# A nanobody against a helical face of a sigma-70 ECF-like protein

A tryptophan, set among leucines and methionines, marked one end of the site on the target, a bacterial RNA polymerase sigma-70 ECF-like HTH domain-containing protein. A tyrosine and several arginines lay farther along the same helical surface. All structures and binding outcomes described here were estimated by computation, and none was measured.

Target sequence: MDIGNRKHLFTTAAKLMRQVLVDRARAQTRDKRGGGQWQRVDLVEALGLPIEQDVELLDLDRALAELGELDERMATMVELRYFVGLEVGEVASLMEIDERTVYRDWAMARAWLKQRLA

Starting nanobody: QVKLQESGGGLVQPGESLTLSCAVSVRISDIQFNGWYRQAPGKQREMVASITSEGITDYLDSVKGRFTVSRDNTKNTVKLQMNSLKPEDTAIYYCNAYQVRSGRFVEYWGQGTQVTVSS

Here is the predicted structure of the unmutated complex.
């Protein structure tokens, strides 16, 4: 599988996994009286936000969509790192950019998300 | 507005060391990413070292093991320790910063400081 096909495969997988989780969160919210079951800890922990962050998955999904409007590459990198679990070197190779650029974008994305969700 | 000011450049012999400092006009905890770039005459600017707000560092292969980047919270500075300097390290060195501010990504540059390693 060439690099272009791998990139498309992994970015598609990341978006599908994100959509599945969002859809499950919406269904759980509708089905539960007195509030939905909260799935924020695993997603927040993977993004490096504080452990006790009270961030609903649906709010995170909207923030990621907004991030994508500012910088599509950065939003894709977040999806690859979180939903597929790629490491910095793997993202750099897949997207054909420097690791320093991935480190920068990751630091910026996390700071932006933290400020947006605060 | 964030201001960056480099210092510590100069003329040195091969094998010697220099420490570059970059004074940052805001608390360094408000800066998400710092880079040190260099540009030799007739060449493109290249990032030689970087450090995130969480302390993750990375280096250009040709300086790895010789250069060390750090952030000094008490002096509000970013430093580049350059050891075992070679003539090919001769360049203007620039401090760089990235900040998330008011929902935007903002990039800042210093004026540069000359490093010359004699041949």
């Amino acid at each position: 599988m060439d690099i272009g096909n791998r990139k498309h495969l992994f970015t598609t997988a990341a978006k599908l996994m994100r959509q599945v989780l969002v859809d499950r969160a919406r269904a759980q919210t509708r089905d539960k009286r007195g509030g939905g079951q909260w799935q924020r800890v695993d997603l927040v922990e993977a993004l490096g936000l504080p452990i006790e962050q009270d961030v609903e998955l649906l709010d995170l999904d909207r923030a990621l969509a907004e991030l994508g409007e500012l910088d599509e590459r950065m939003a894709t990198m977040v999806e690859l790192r979180y939903f597929v679990g790629l490491e910095v070197g793997e993202v750099a190779s897949l997207m054909e950019i420097d690791e320093r650029t991935v480190y920068r974008d990751w630091a910026m994305a996390r700071a932006w998300l933290k400020q947006r969700l605060a | 507005q964030v201001k960056l000011q480099e210092s510590g450049g100069g003329l040195v012999q091969p094998g010697e060391s220099l420490t570059l400092s970059c004074a940052v006009s805001v608390r360094i905890s408000d800066i998400q990413f710092n880079g040190w770039y260099r540009q030799a005459p007739g060449k493109q600017r290249e990032m030689v070292a970087s450090i995130t707000s969480e302390g993750i560092t990375d280096y250009l292969d040709s300086v790895k093991g010789r250069f060390t980047v750090s952030r000094d919270n008490t002096k509000n500075t970013v430093k580049l320790q350059m050891n075992s300097l070679k003539p090919e390290d001769t360049a203007i060195y620039y401090c760089n910063a990235y900040q998330v501010r008011s929902g935007r990504f903002v990039e800042y540059w210093g004026q540069g400081t000359q490093v010359t390693v004699s041949s």

Numbering is sequential along each chain and follows no antibody scheme. Every swap was made in the nanobody, and each mutant was built from and compared with the best design so far.

## The contacts around target Arg100

The first mutant, Ser50Arg, replaced a small CDR2 residue that rested against target Arg100. Predicted affinity decreased sharply, and no reliable binding pose emerged. A long, positive side chain probably crowded the target arginine and may also have repelled it.

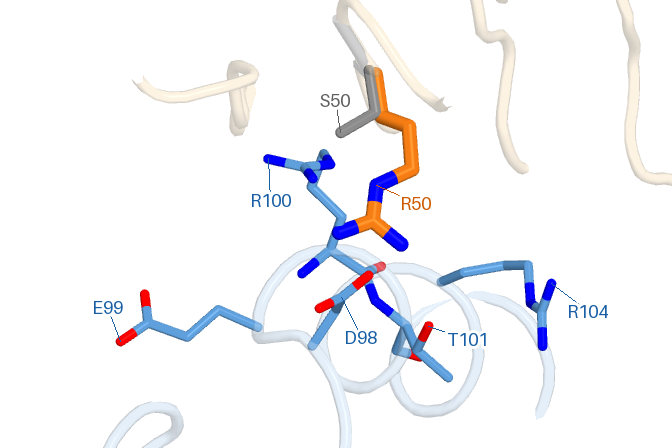
Ser50Arg is overlaid on the earlier pose near target Glu99, Arg100 and Arg104, with the old side chain gray, the new one orange and target residues blue. The close-ups each come from a single predicted structure, whose polar contacts are dashed; a bond that most other predictions lack is treated as absent in the text.

Tyr59Phe removed the hydroxyl from a CDR2 residue that made a backbone hydrogen bond to target Arg100. The swap was predicted to be tolerated but offered no advantage and was not kept. The bond persisted, consistent with its not needing the hydroxyl. Nanobody Met47 gained a backbone bond to the same arginine, while Asp58 lost its salt bridge to it.

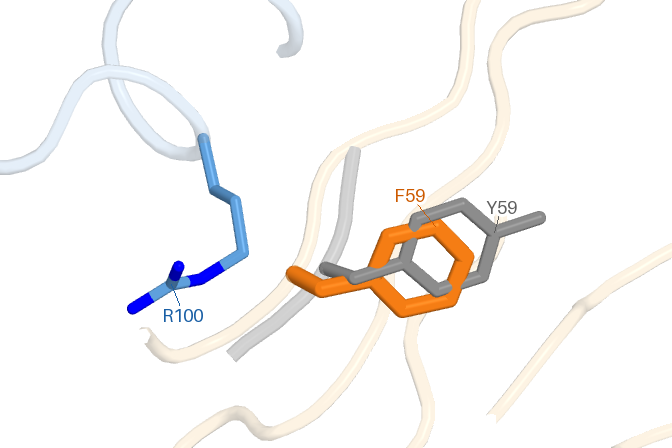
Tyr59Phe is shown beside target Arg100.

Ser50Asp placed a negative charge where the serine had touched target Arg100. The calculation strongly disfavored it, and the complex could not be modelled with confidence. Since both charges fared badly, this position probably had little room for a larger, charged group.

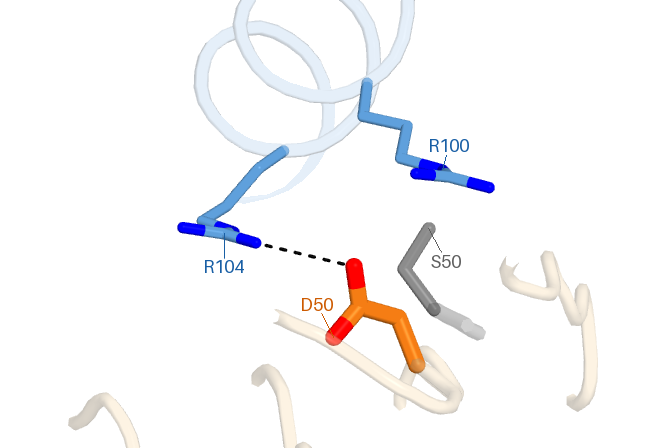
Ser50Asp is shown with target Arg100 and Arg104.

In CDR1, Phe33Leu replaced a ring that lay against target Tyr103 and Arg104. It was predicted to weaken binding greatly and gave no dependable pose. A branched side chain may have fitted this spot less well than the flat ring.

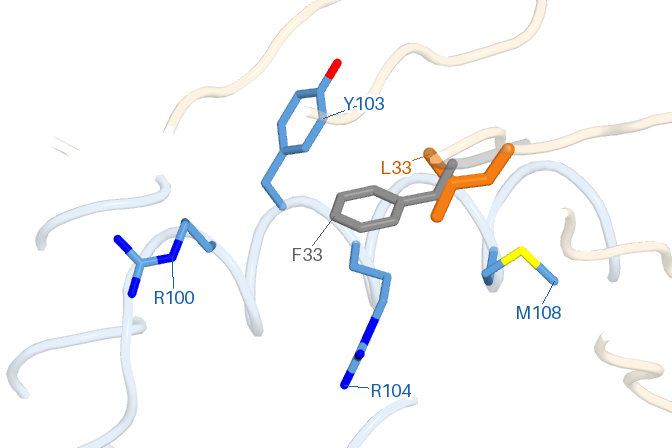
Phe33Leu is shown among target Arg100, Tyr103, Arg104 and Met108.

## Contacts along the target helix

Glu54Tyr/Val100Asn altered a CDR2 glutamate paired with target Arg110 and a CDR3 valine touching target Met108, Ala111, Trp112 and Gln115. The pair was predicted to be highly damaging, leaving the pose uncertain. Losing the salt bridge or placing an amide on a largely nonpolar patch could each have been responsible.

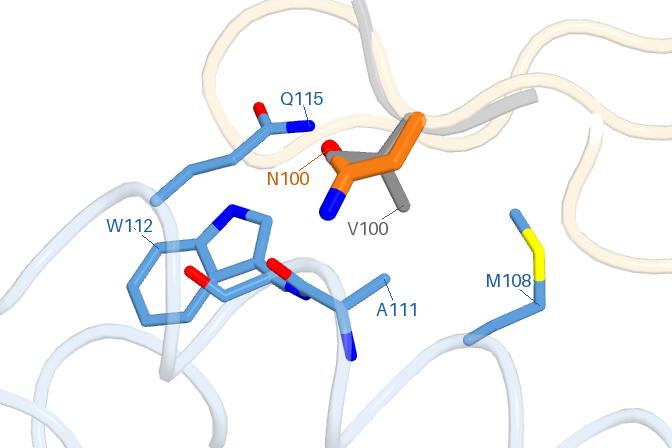
Val100Asn is overlaid on the earlier pose near target Met108, Ala111, Trp112 and Gln115.

Tyr59Trp enlarged the residue whose backbone bonded to target Arg100. Predicted affinity was essentially unchanged, and the starting design was retained. The tryptophan only grazed the arginine, and nanobody Met47 again gained a backbone bond as Asp58 lost its salt bridge. The type of ring at position 59 seemed to matter little.

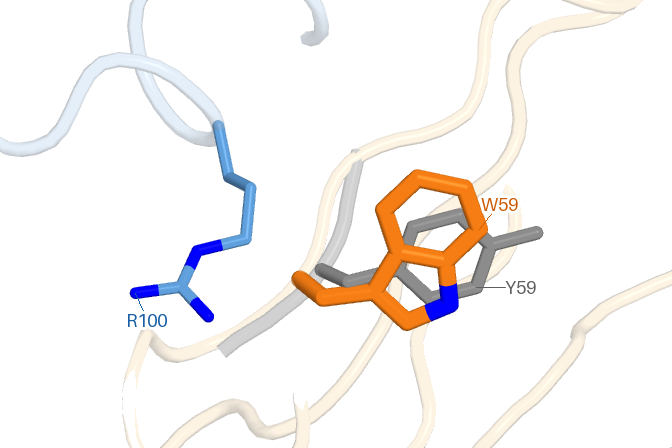
Tyr59Trp is shown next to target Arg100.

Phe33Ile/Val100Ile changed the ring against target Tyr103 and Arg104 and lengthened the valine beside target Trp112. A large decrease in affinity was predicted, with no credible pose. The result echoed Phe33Leu, although crowding by the second isoleucine could not be excluded.

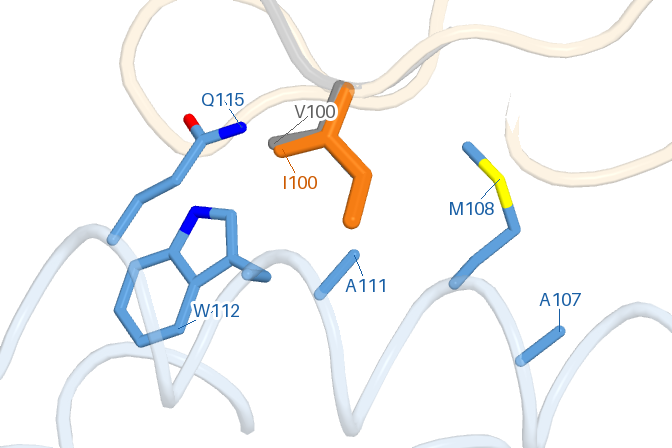
Val100Ile is overlaid on the earlier pose near target Met108, Ala111, Trp112 and Gln115.

## The CDR3 loop at target Trp112

Ser50Arg/Gly103Leu combined the arginine swap beside target Arg100 with replacement of a CDR3 glycine whose backbone bonded to target Trp112. This mutant was heavily disfavored by the calculation and could not be placed reliably. Ser50Arg alone had done the same, so the leucine's effect remained unknown.

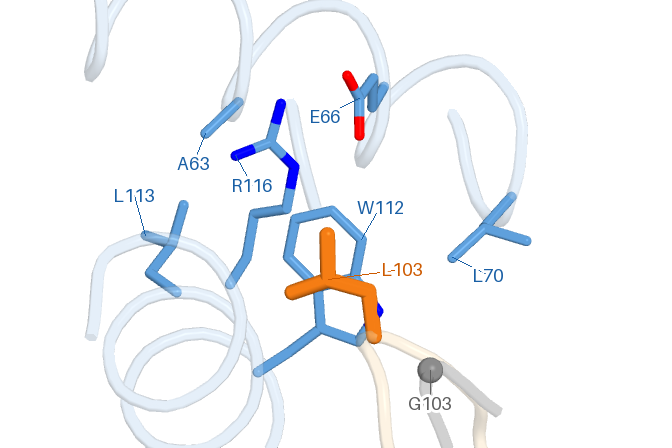
Gly103Leu is overlaid on the earlier pose near target Leu70, Trp112 and Arg116.

Ile56Val/Gly103Lys shortened a CDR2 residue resting on target Tyr103 and added a side chain to the glycine bonded to target Trp112. Binding was predicted to weaken. The valine made no consistent contact, and the lysine lost the backbone bond and merely brushed target Leu70. Nanobody Ser50 and Thr52 also lost their packing. Either swap could have loosened the fit.

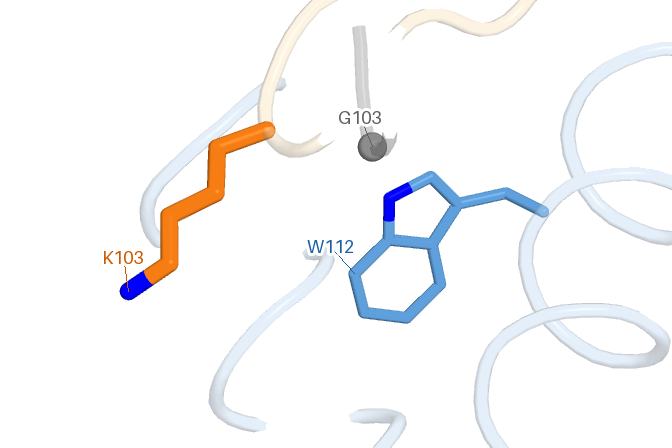
Gly103Lys is shown with target Trp112.

Gly103Asn changed only the glycine bonded to target Trp112. Predicted affinity decreased. The bond disappeared again and the asparagine scarcely reached target Leu70, while a new salt bridge from nanobody Glu54 to target Lys114 did not compensate. Glycine probably allowed a close approach or backbone shape that larger residues could not.

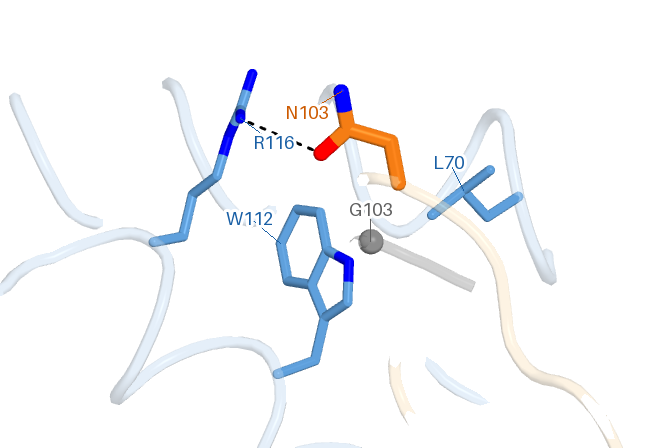
Gly103Asn is shown among target Leu70, Trp112 and Arg116.

Phe105Gln replaced the CDR3 ring nestled among target Leu67, Met74, Met108 and Trp112. The swap was predicted to be severely damaging, and no trustworthy pose was found. A polar amide was probably a poor match for this hydrophobic pocket.

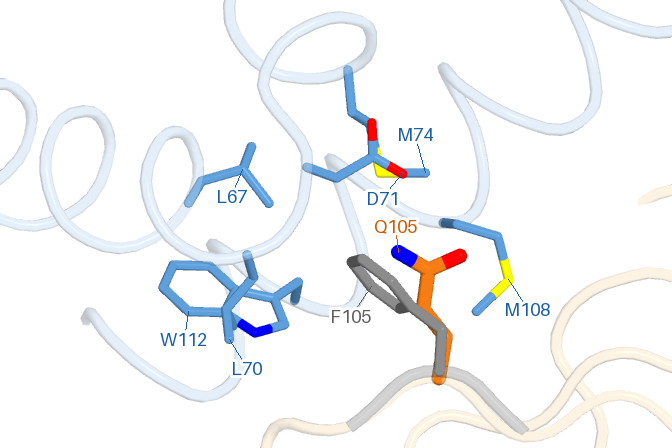
Phe105Gln is shown with target Leu67, Leu70, Met74, Met108 and Trp112.

## The arginine-rich stretch

Glu54Val/Asp58Pro removed two CDR2 acids. Glu54 had paired with target Arg110, while Asp58 had paired with target Arg100, touched Tyr103 and sat near the like-charged Glu99. Predicted affinity fell steeply, and the pose was unresolved. The lost salt bridges or backbone strain from proline may have been the cause.

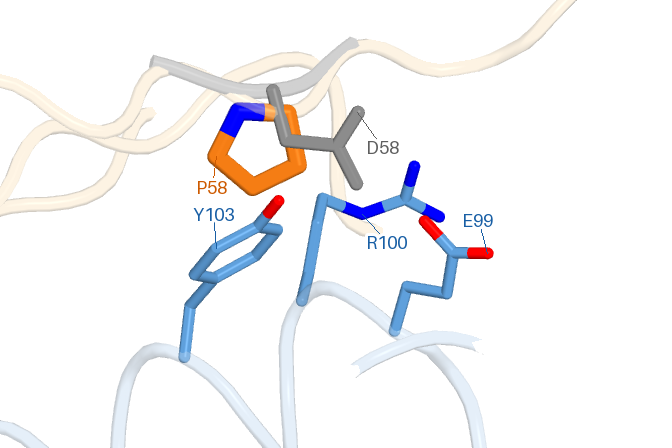
Asp58Pro is overlaid on the earlier pose near target Glu99, Arg100 and Tyr103.

Tyr98His changed a CDR3 residue that hydrogen-bonded to target Arg104 and packed against both it and Met108. The calculation favored this mutant, which became the best design so far. Histidine kept the packing without the hydrogen bond, and nanobody Phe105 additionally reached target Leu70. The smaller ring may have let the loop seat more closely.

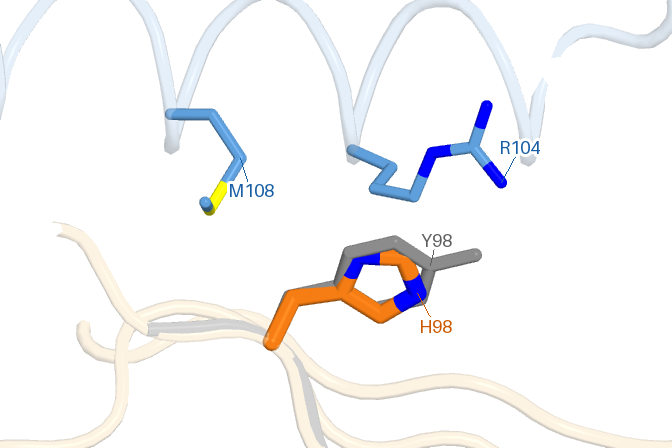
Tyr98His is shown beside target Arg104 and Met108.

With His98 in place, Phe33Asp/Ile56Pro replaced two residues touching target Tyr103, the first of which also touched Arg104. The pair was predicted to be tolerated, without gain, and was not carried forward. Asp33 lay against target Arg104, Pro56 lay against Tyr103, and nanobody Gln32 and Glu54 reached target Ala107. A ring at position 33 was therefore dispensable in this setting, perhaps because an acid suited the neighboring arginine.

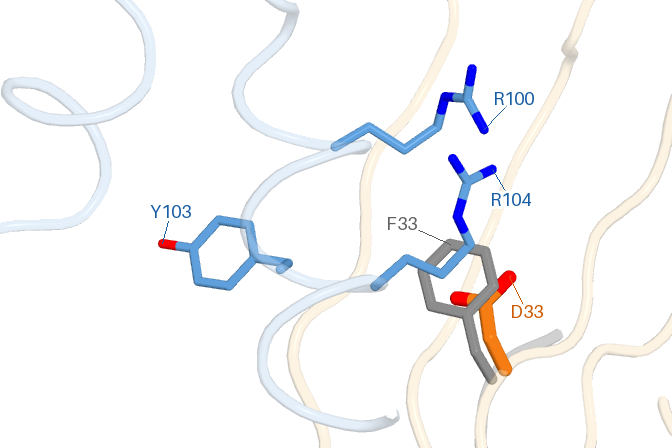
Phe33Asp is shown with target Arg100, Tyr103 and Arg104.

Gln32Asn/Ile56Glu shortened a CDR1 residue touching target Met108 and Ala111 and put an acid in place of the isoleucine on target Tyr103. The combination was predicted to strengthen binding, and both swaps joined His98 in the best design so far. Asn32 kept the old contacts, and Glu56 formed a salt bridge with target Arg110. Nanobody framework residues Tyr37 and Met47 engaged target Arg104, while Ser50 lost its contact. The new charge pair was a plausible contributor, but neither swap was tested alone.

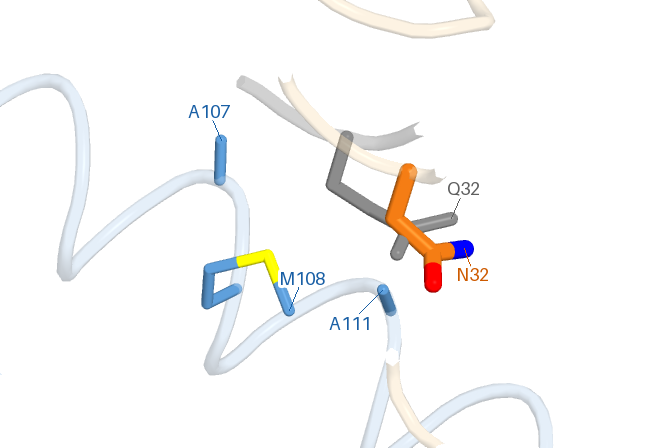
Gln32Asn is shown near target Ala107, Met108 and Ala111.

## The hydrophobic patch and its rim

Glu56Trp/Val100Thr replaced the acid paired with target Arg110 and the valine touching target Ala111, Trp112 and Gln115. The calculation disfavored this mutant, and it was set aside. Trp56 made only glancing contact with target Tyr103 and Arg110, and nanobody Glu54 took over the salt bridge. Thr100 kept its packing on target Ala111 and Trp112 and hydrogen-bonded to Gln115. Poorly used bulk or added polarity might each explain the decrease.

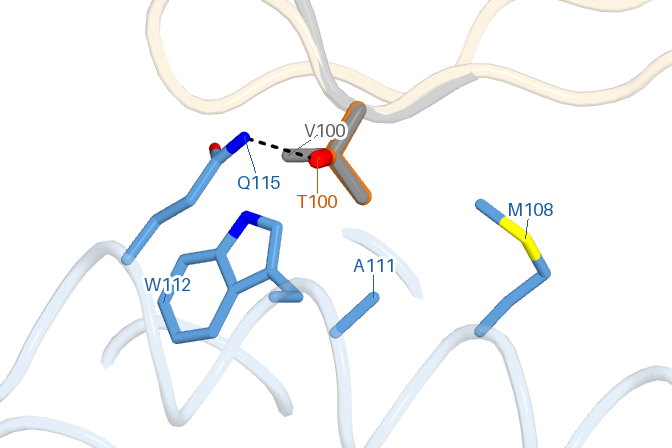
Val100Thr is shown with target Met108, Ala111, Trp112 and Gln115.

Phe105Ile replaced the ring that now contacted target Leu67, Leu70, Met74, Met108 and Trp112. Predicted affinity held about level, so phenylalanine was retained. Isoleucine reached all of these residues except Leu67. Set against the glutamine result, this suggested that the pocket needed hydrophobic bulk more than aromaticity.

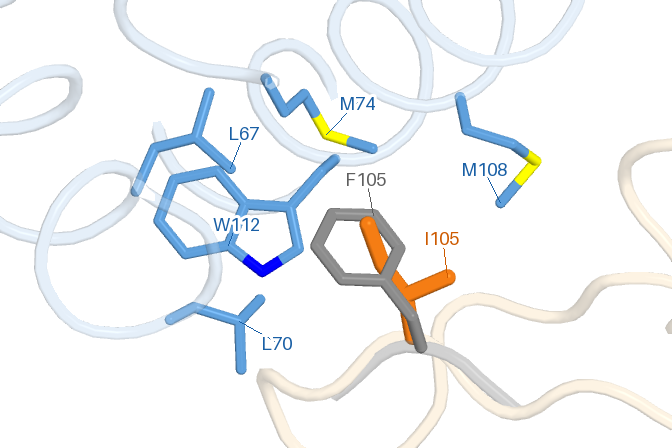
Phe105Ile is shown among target Leu67, Leu70, Met74, Met108 and Trp112.

## What the target favored in a binder

The best design overall carried Gln32Asn/Ile56Glu/Tyr98His. Its predicted affinity was far above that of the starting nanobody, and its interface was modelled with moderate confidence.

Final nanobody: QVKLQESGGGLVQPGESLTLSCAVSVRISDINFNGWYRQAPGKQREMVASITSEGETDYLDSVKGRFTVSRDNTKNTVKLQMNSLKPEDTAIYYCNAHQVRSGRFVEYWGQGTQVTVSS

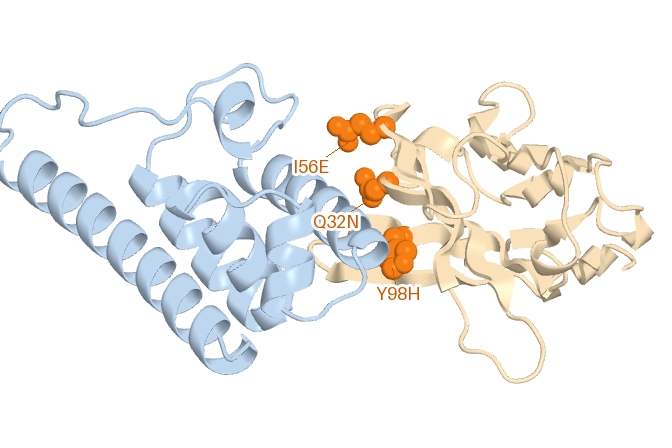
The final complex is shown with the target pale blue, the nanobody pale orange and the side chains that differ from the start as orange spheres.

Around target Trp112, the predictions favored a hydrophobic residue at nanobody position 105, either phenylalanine or isoleucine, and glycine at 103 to preserve the backbone bond. Valine remained the choice at 100, although its replacements were tested only alongside other swaps. Beside target Arg104 and Met108, histidine was preferred to tyrosine at nanobody position 98.

Along the arginine-rich stretch, the favored design offered acids, with Glu56 facing target Arg110 and Asp58 facing target Arg100, though neither was tested in isolation. Asn32 and Phe33 of the nanobody packed against the middle of the helix, and position 59 accepted each aromatic residue tried. The predictions argued against a charged residue at nanobody position 50, a branched aliphatic one at 33, an added side chain at 103 and a polar amide at 105.